# Refining a minibinder against a Streptomyces kinase

A tyrosine on a β-strand, flanked by two arginines, marks this site on a Streptomyces serine/threonine protein kinase. Its ring offers a surface for packing, and its hydroxyl can form hydrogen bonds. The structures and effects on binding described here come from computational prediction, and none has been measured.

The target, possibly a single domain of the kinase: MLSSLGLSRSSRTPAGARPDTGPARPGPPEQPRTDSRCGPELSAPQGLEAQTCVLVSEGRTWGRSYYRNTSGRALDAVLTVMGPAGRTVQIRCAVAAGDEPGLCETPRGESAGAPDAYSAVAEFAVPDDEGRLLLRSGSNSPAPAGG

The 89-residue starting binder: QKRFHMSKLVKKFFNGDLKKAKKFLKVLDEIEKMLDSGMDEEEVKELLREKLGVEDEKEIEMMLENFKDKPFVQFLKNMAKREIKKLKQ

The tyrosine is target Y66, between R64 and R68. Binder helix 5 lies across it, while binder F4 rests on target G102 and L103. Each step makes several substitutions in the incumbent, the best design so far.

## Step 1: N15→K/E83→D

Binder N15 has no lasting contact with the target, while E83 forms a salt bridge with target R68. The N15→K/E83→D variant is predicted to bind more strongly and becomes the incumbent.

D83 keeps the bridge, K15 finds no partner, and the binder repositions. The shorter acid may suit the spacing to R68, though neither substitution is tested alone.

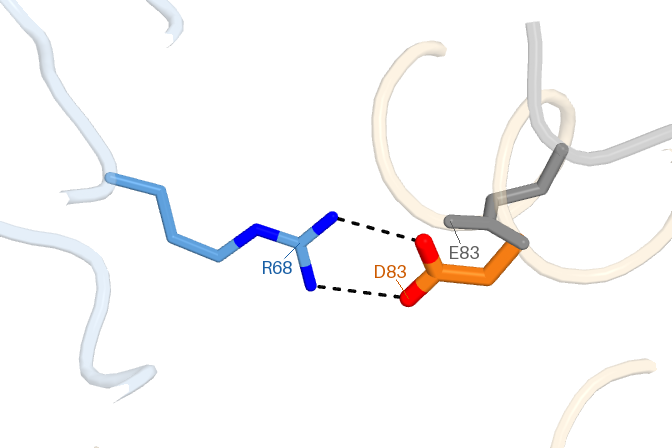
Binder E83→D beside target R68, with the old side chain gray, the new one orange and target residues blue. Dashes in these pictures mark polar contacts in a single prediction; a bond that most other predictions lack is treated as absent in the text.

## Step 2: S37→Q/K68→L

Binder S37 and K68, in helices 2 and 4, do not engage the target. Grafting S37→Q/K68→L onto the incumbent leaves its predicted grip about the same, and neither is kept.

The binder moves, but both new side chains stay out of the interface, which probably explains the indifference.

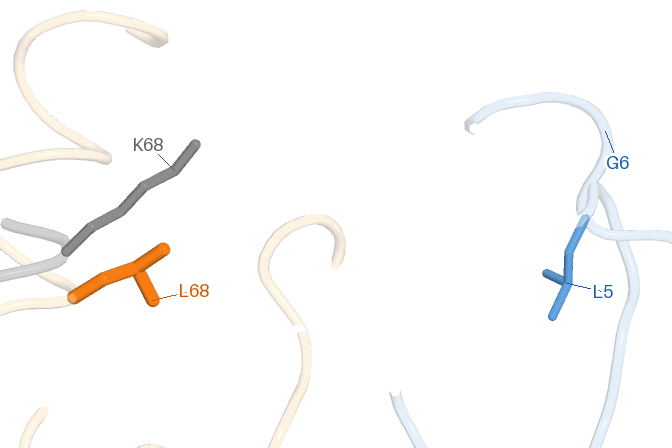
Binder K68→L with target L5 and G6.

## Step 3: R3→K/L35→I/R82→K/D83→L

Binder R3 grazes target A96, and L35 has no partner. R82 bridges to target E41 and E49, and D83 to target R68. With these four substitutions, the design is likely a far poorer binder, and the incumbent stands.

The model cannot place it reliably. Leucine cannot pair with arginine's charge, and lysine spans two acids less readily than arginine, so the end of helix 5 may lose its anchorage.

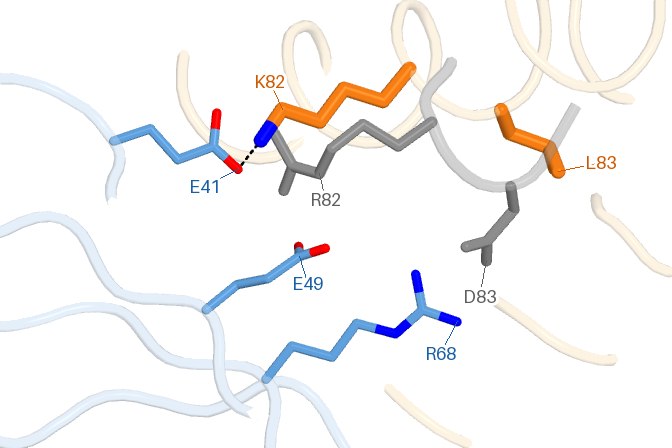
Binder R82→K/D83→L with target E41, E49 and R68.

## Step 4: V10→K/M79→H

Binder V10 and M79 both lie against target P101, and M79 also meets R68. In the prediction, V10→K/M79→H seems highly unfavorable to binding, so it is discarded.

No dependable arrangement emerges. Polar side chains plausibly make a poor cover for the nonpolar proline ring.

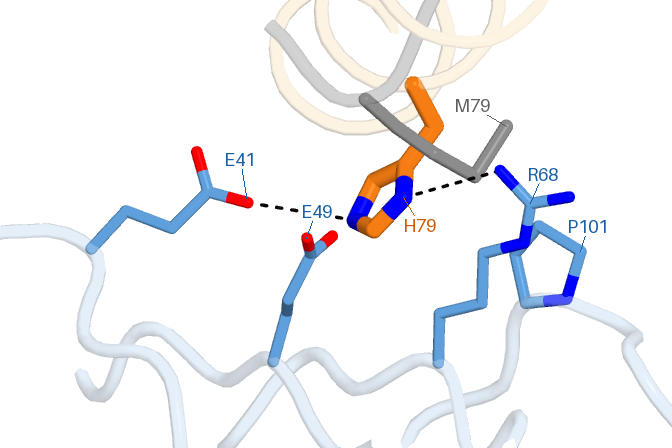
Binder M79→H with target E41, E49, R68 and P101.

## Step 5: F14→I/P71→N

Binder F14 makes no consistent target contact, while P71 leans on target Y66. The F14→I/P71→N variant is a stronger binder in the model and takes over as incumbent.

N71 stays against Y66 and adds a hydrogen bond to target S36, which proline's side chain cannot make. As the binder resettles, I14 brushes target R68 and K11 bonds to the backbone of target G98. The new polar contacts may account for the gain.

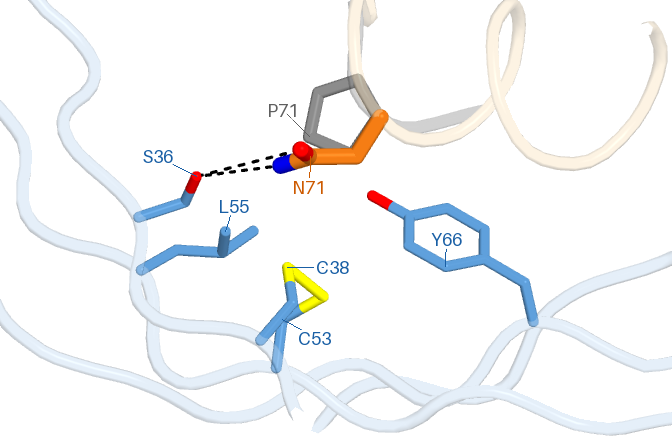
Binder P71→N with target S36, C38, C53, L55 and Y66.

## Step 6: A21→K/K77→M/K88→E

Binder A21, K77 and K88 all lack target partners. Grafting A21→K/K77→M/K88→E onto the incumbent improves its computed grip, and all three carry forward.

None of the replacements engages the target either. The binder shifts, and its K15 takes over from K11 at the backbone of target G98 while also meeting D99. The benefit is presumably indirect.

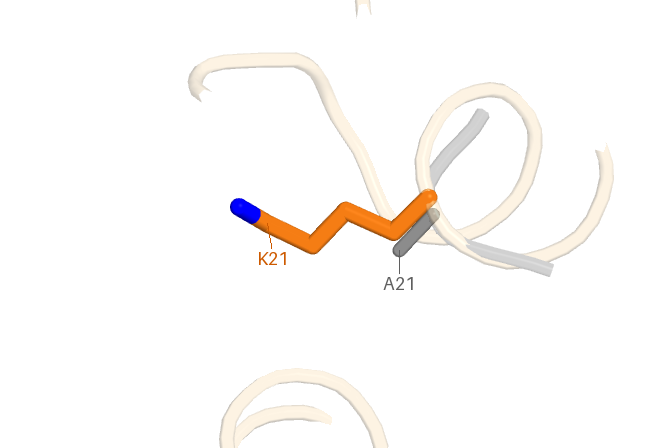
Binder A21→K, with no target residue near enough to draw.

## Step 7: M6→L/L9→T/I31→V/S37→E

Of these binder residues, only M6 touches the target, at P101. The design with M6→L/L9→T/I31→V/S37→E is likely a better binder and becomes the incumbent.

L6 keeps the proline contact, and the other three remain unengaged. In the adjusted complex, binder F75 gains contact with target R68, while K15 leaves G98 and D99, and N78 stops resting on E41. Leucine may fit the proline more snugly, but the contacts offer no clear cause.

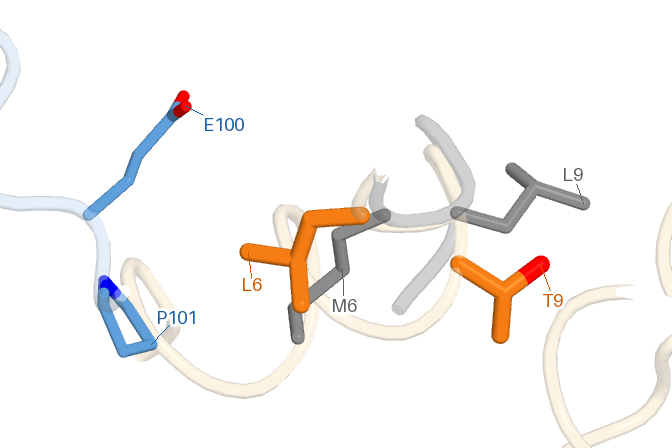
Binder M6→L/L9→T with target E100 and P101.

## Step 8: Q1→K/E37→D/D69→E/F72→A

Binder Q1 and E37 are unengaged. D69 forms a salt bridge with target R64 and both hydrogen-bonds to and lies against Y66, which F72 also covers. It seems that this set is very unfavorable to predicted binding, and it is dropped.

E69 keeps only the bridge. A72 still meets Y66 and bonds to it through the backbone, K1 grazes target I91, and F75 loses target E49 and R68. A longer acid and a missing ring probably spoil the fit around the tyrosine, despite new contacts there from binder F4 and N71.

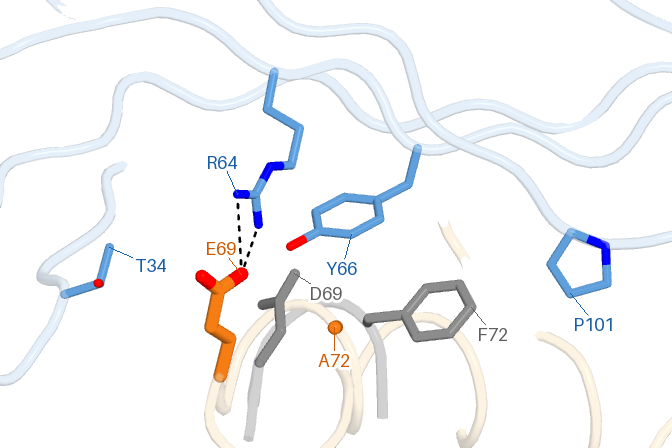
Binder D69→E/F72→A with target T34, R64, Y66 and P101.

## Step 9: N71→P/D83→E

Binder N71 touches target S36 and Y66, and D83 pairs with target R68. The N71→P/D83→E variant, which restores two starting residues, is predicted to be a much weaker binder and is set aside.

E83 retains the bridge, but P71 lacks the bond to S36, and binder K15 loses its pairing with target E100. This suggests that one or both of the reversed substitutions matter.

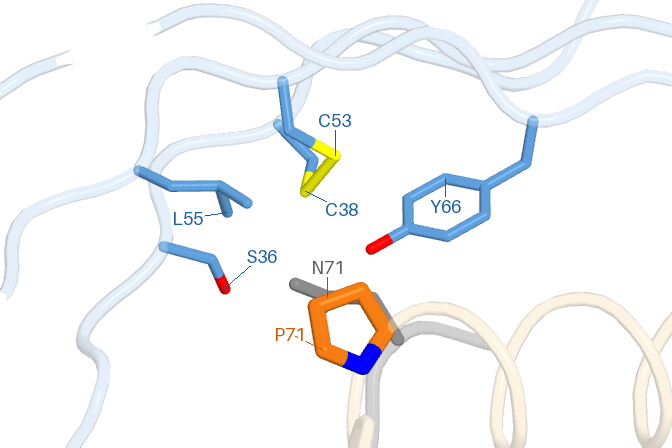
Binder N71→P with target S36, C38, C53, L55 and Y66.

## Step 10: K2→A/F75→Y/L76→M/R82→K

Binder F75 spreads over target E41, E49, A50, Q51, Y66, Y67 and R68. L76 meets target P101, R82 bridges to E41 and E49, and K2 has no partner. Grafting these substitutions onto the incumbent sharply loosens its modelled grip, so none is kept.

Y75 holds only Y66, M76 scarcely reaches P101, and K82 keeps its bridges. The binder moves, separating D69 from target Y66. There may be no room for the added hydroxyl where phenylalanine sits.

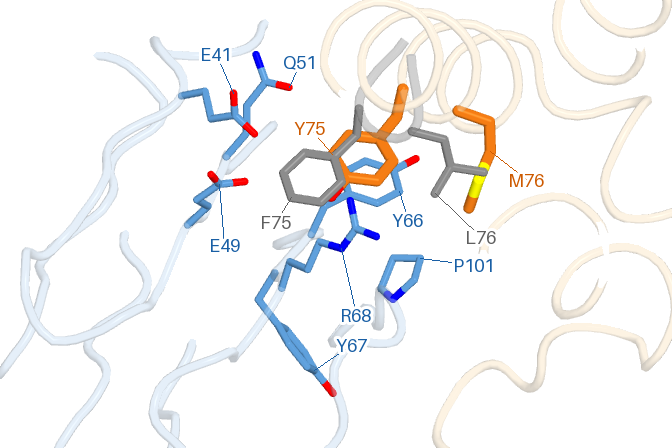
Binder F75→Y/L76→M with target E41, E49, Q51, Y66, Y67, R68 and P101.

## Step 11: Q1→F/F4→M/D69→Y

Binder Q1 is free, F4 rests on target G102 and L103, and D69 links target R64 and Y66. With Q1→F/F4→M/D69→Y, the design is likely a far poorer binder, and the incumbent remains.

The complex shifts, although M4 preserves the contacts of F4. Y69 lies against R64 without a salt bridge and no longer reaches Y66, making the lost carboxylate the leading suspect.

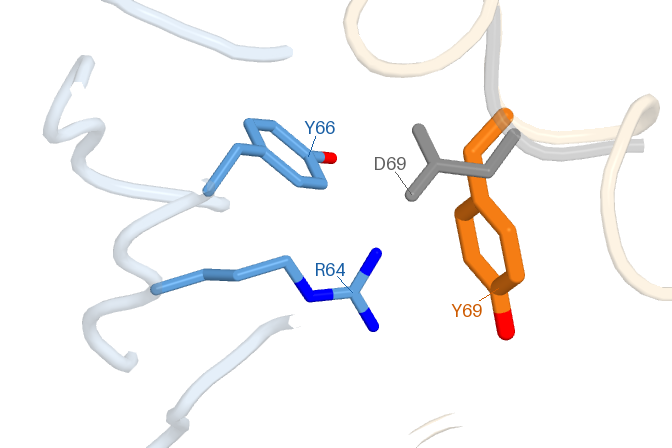
Binder D69→Y with target R64 and Y66.

## Step 12: F4→M/K11→E/F72→H/F75→I

Binder F4 covers target G102 and L103, K11 pairs with target E100, F72 meets Y66, and F75 spans the strands around it. This combination seems strongly unfavorable to computed binding and is rejected.

I75 reaches only target Q51 and Y66, and E11 gives up the bridge to E100. H72 hydrogen-bonds to Y66, but in the shifted complex M4 trades target G102 for E105, and D69 leaves R64 and Y66 for S36. The smaller side chain at 75 and the reversed charge at 11 could both contribute.

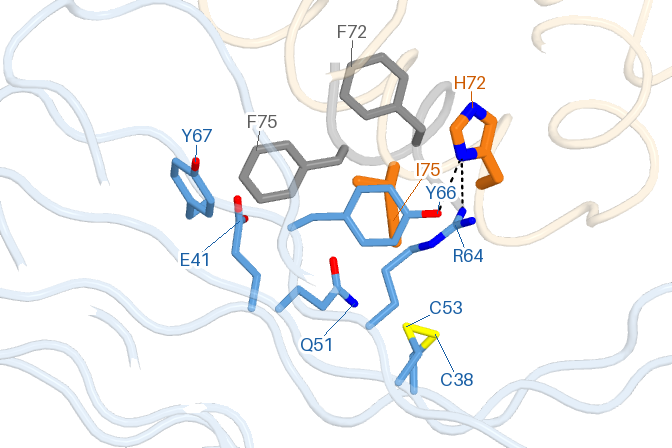
Binder F72→H/F75→I with target C38, E41, Q51, R64, Y66 and Y67.

## Step 13: F4→L/I14→N/M79→F

Binder F4 touches target G102 and L103, I14 touches P101, and M79 touches R68 and P101. The F4→L/I14→N/M79→F variant is expected to bind much more weakly and is not adopted.

L4 loses L103. N14 adds hydrogen bonds to target R68 and the D99 backbone, while K15 leaves E100. F79 extends to target E49 as F75 loses it, so the rigid ring may crowd its neighbor. New contacts need not make up for displaced ones.

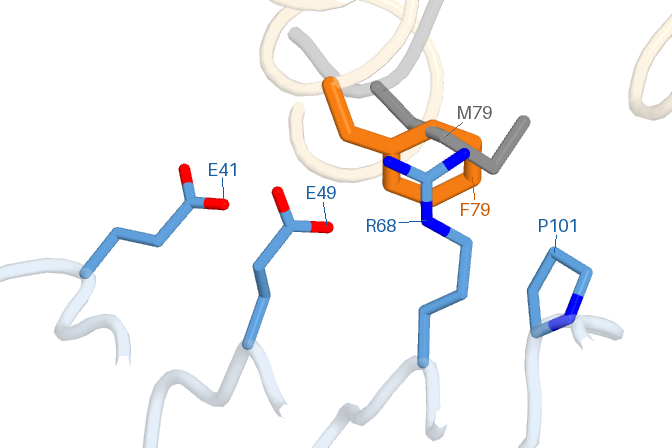
Binder M79→F with target E41, E49, R68 and P101.

## Step 14: Q1→E/E37→D

Neither binder Q1 nor E37 holds on to the target. Grafting Q1→E/E37→D onto the incumbent leaves its predicted grip essentially unchanged, and the incumbent stays.

Both replacements remain unengaged. This suggests that E37→D has little part in the loss at step 8.

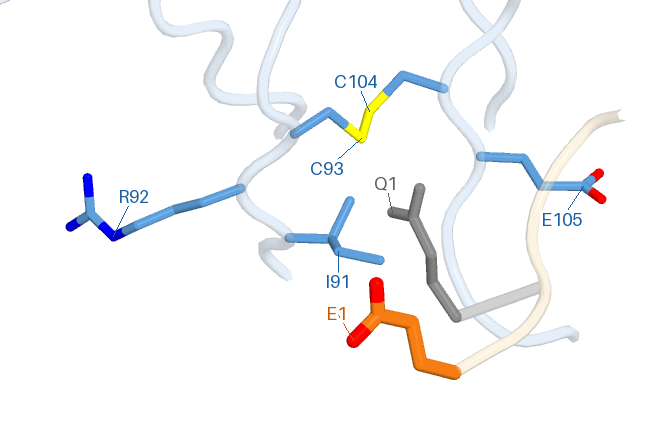
Binder Q1→E with target I91, R92, C93, C104 and E105.

## Step 15: N71→H/D83→E

Binder N71 bonds to target S36 beside Y66, and D83 bridges to target R68. With N71→H/D83→E, the design is likely a poorer binder and is passed over.

Those contacts all survive, and H71 adds target C38, so contacts do not explain the decline. Step 9 differs only in having proline at 71 and fares worse, consistent with a benefit from bonding to S36. The shared E83 may cost something in both.

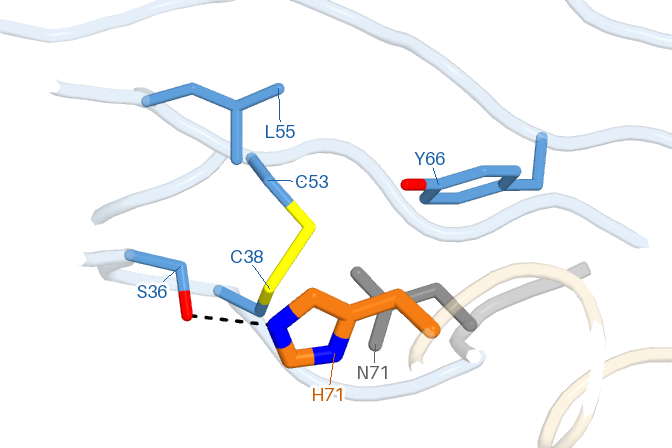
Binder N71→H with target S36, C38, C53, L55 and Y66.

## Step 16: E37→V/N71→F/F75→M/R82→H

Binder E37 is free, while N71, F75 and R82 run along the target from S36 across Y66 to E41 and E49. In the model, these substitutions seem highly unfavorable to binding, and they are discarded.

The binder's placement becomes uncertain. Removing a hydrogen-bonding group, a central ring and a dependable positive charge together probably leaves helix 5 too little to hold with.

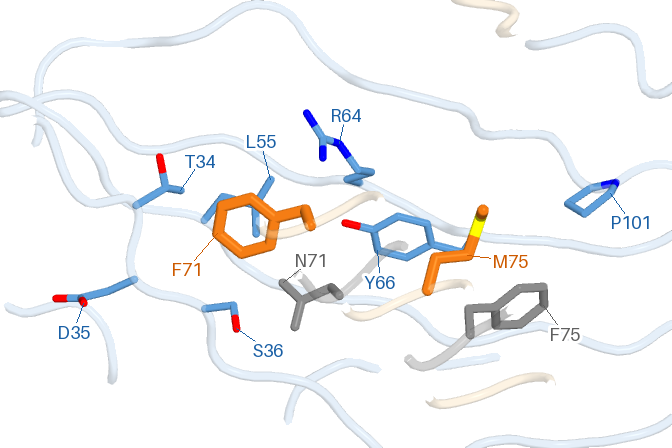
Binder N71→F/F75→M with target T34, D35, S36, L55, R64, Y66 and P101.

## Step 17: L6→S/K15→N/N71→T/R82→K

Binder L6 meets target P101, K15 pairs with E100, N71 touches S36 and Y66, and R82 bridges to E41 and E49. This variant is predicted to be a weaker binder, so the incumbent stays.

T71 keeps the contacts of N71. As the binder moves, S6 hydrogen-bonds to target E100, and N15 to R68 and the D99 backbone. However, K82 bridges only to E41, and both salt bridges to E100 disappear. The neutral hydrogen bonds may be an inadequate replacement.

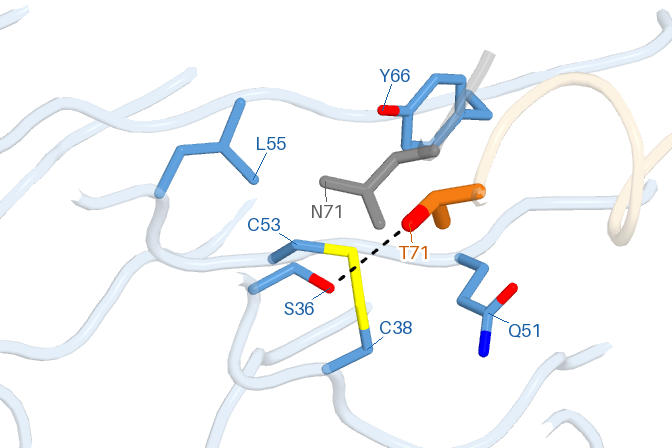
Binder N71→T with target S36, C38, Q51, C53, L55 and Y66.

## What this target wants

The best design comes from step 7 and includes the substitutions of steps 1, 5 and 6. It is predicted to bind far better than the start, with a confidently modelled interface.

Its sequence: QKRFHLSKTVKKFIKGDLKKKKKFLKVLDEVEKMLDEGMDEEEVKELLREKLGVEDEKEIEMMLENFKDKNFVQFLMNMAKRDIKKLEQ

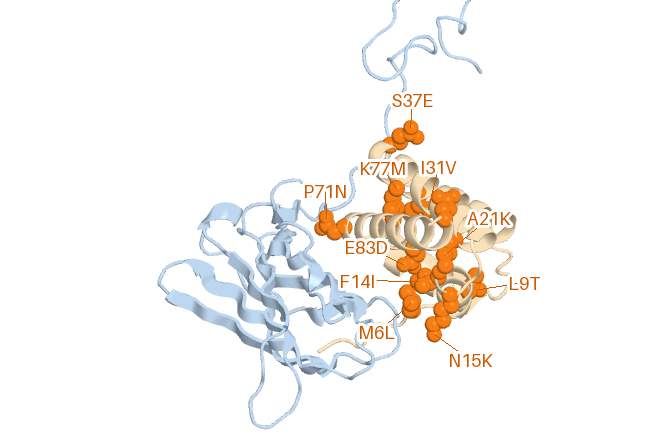
The final complex, with the target pale blue, the binder pale orange and side chains that differ from the start as orange spheres.

Because substitutions come in groups, preferences at single positions are inferences. The predictions favor surrounding target Y66 with binder phenylalanines at 72 and 75, a short acid at 69 that also reaches target R64, and asparagine at 71 to bond with target S36.

Around target P101 they favor nonpolar side chains, namely binder L6, I14, L76 and M79, with F4 covering target G102 and L103. At the edges they favor complementary charges: binder K11 and K15 for target E100, R82 for target E41 and E49, and D83 for target R68. Binder N78 adds a hydrogen bond to E41.

The predictions argue against replacing binder F4, D69, F75, M79 or R82, since every variant that does so loses ground, even with similar chemistry. They also discourage giving up salt bridges or nonpolar cover on the proline merely to add hydrogen bonds.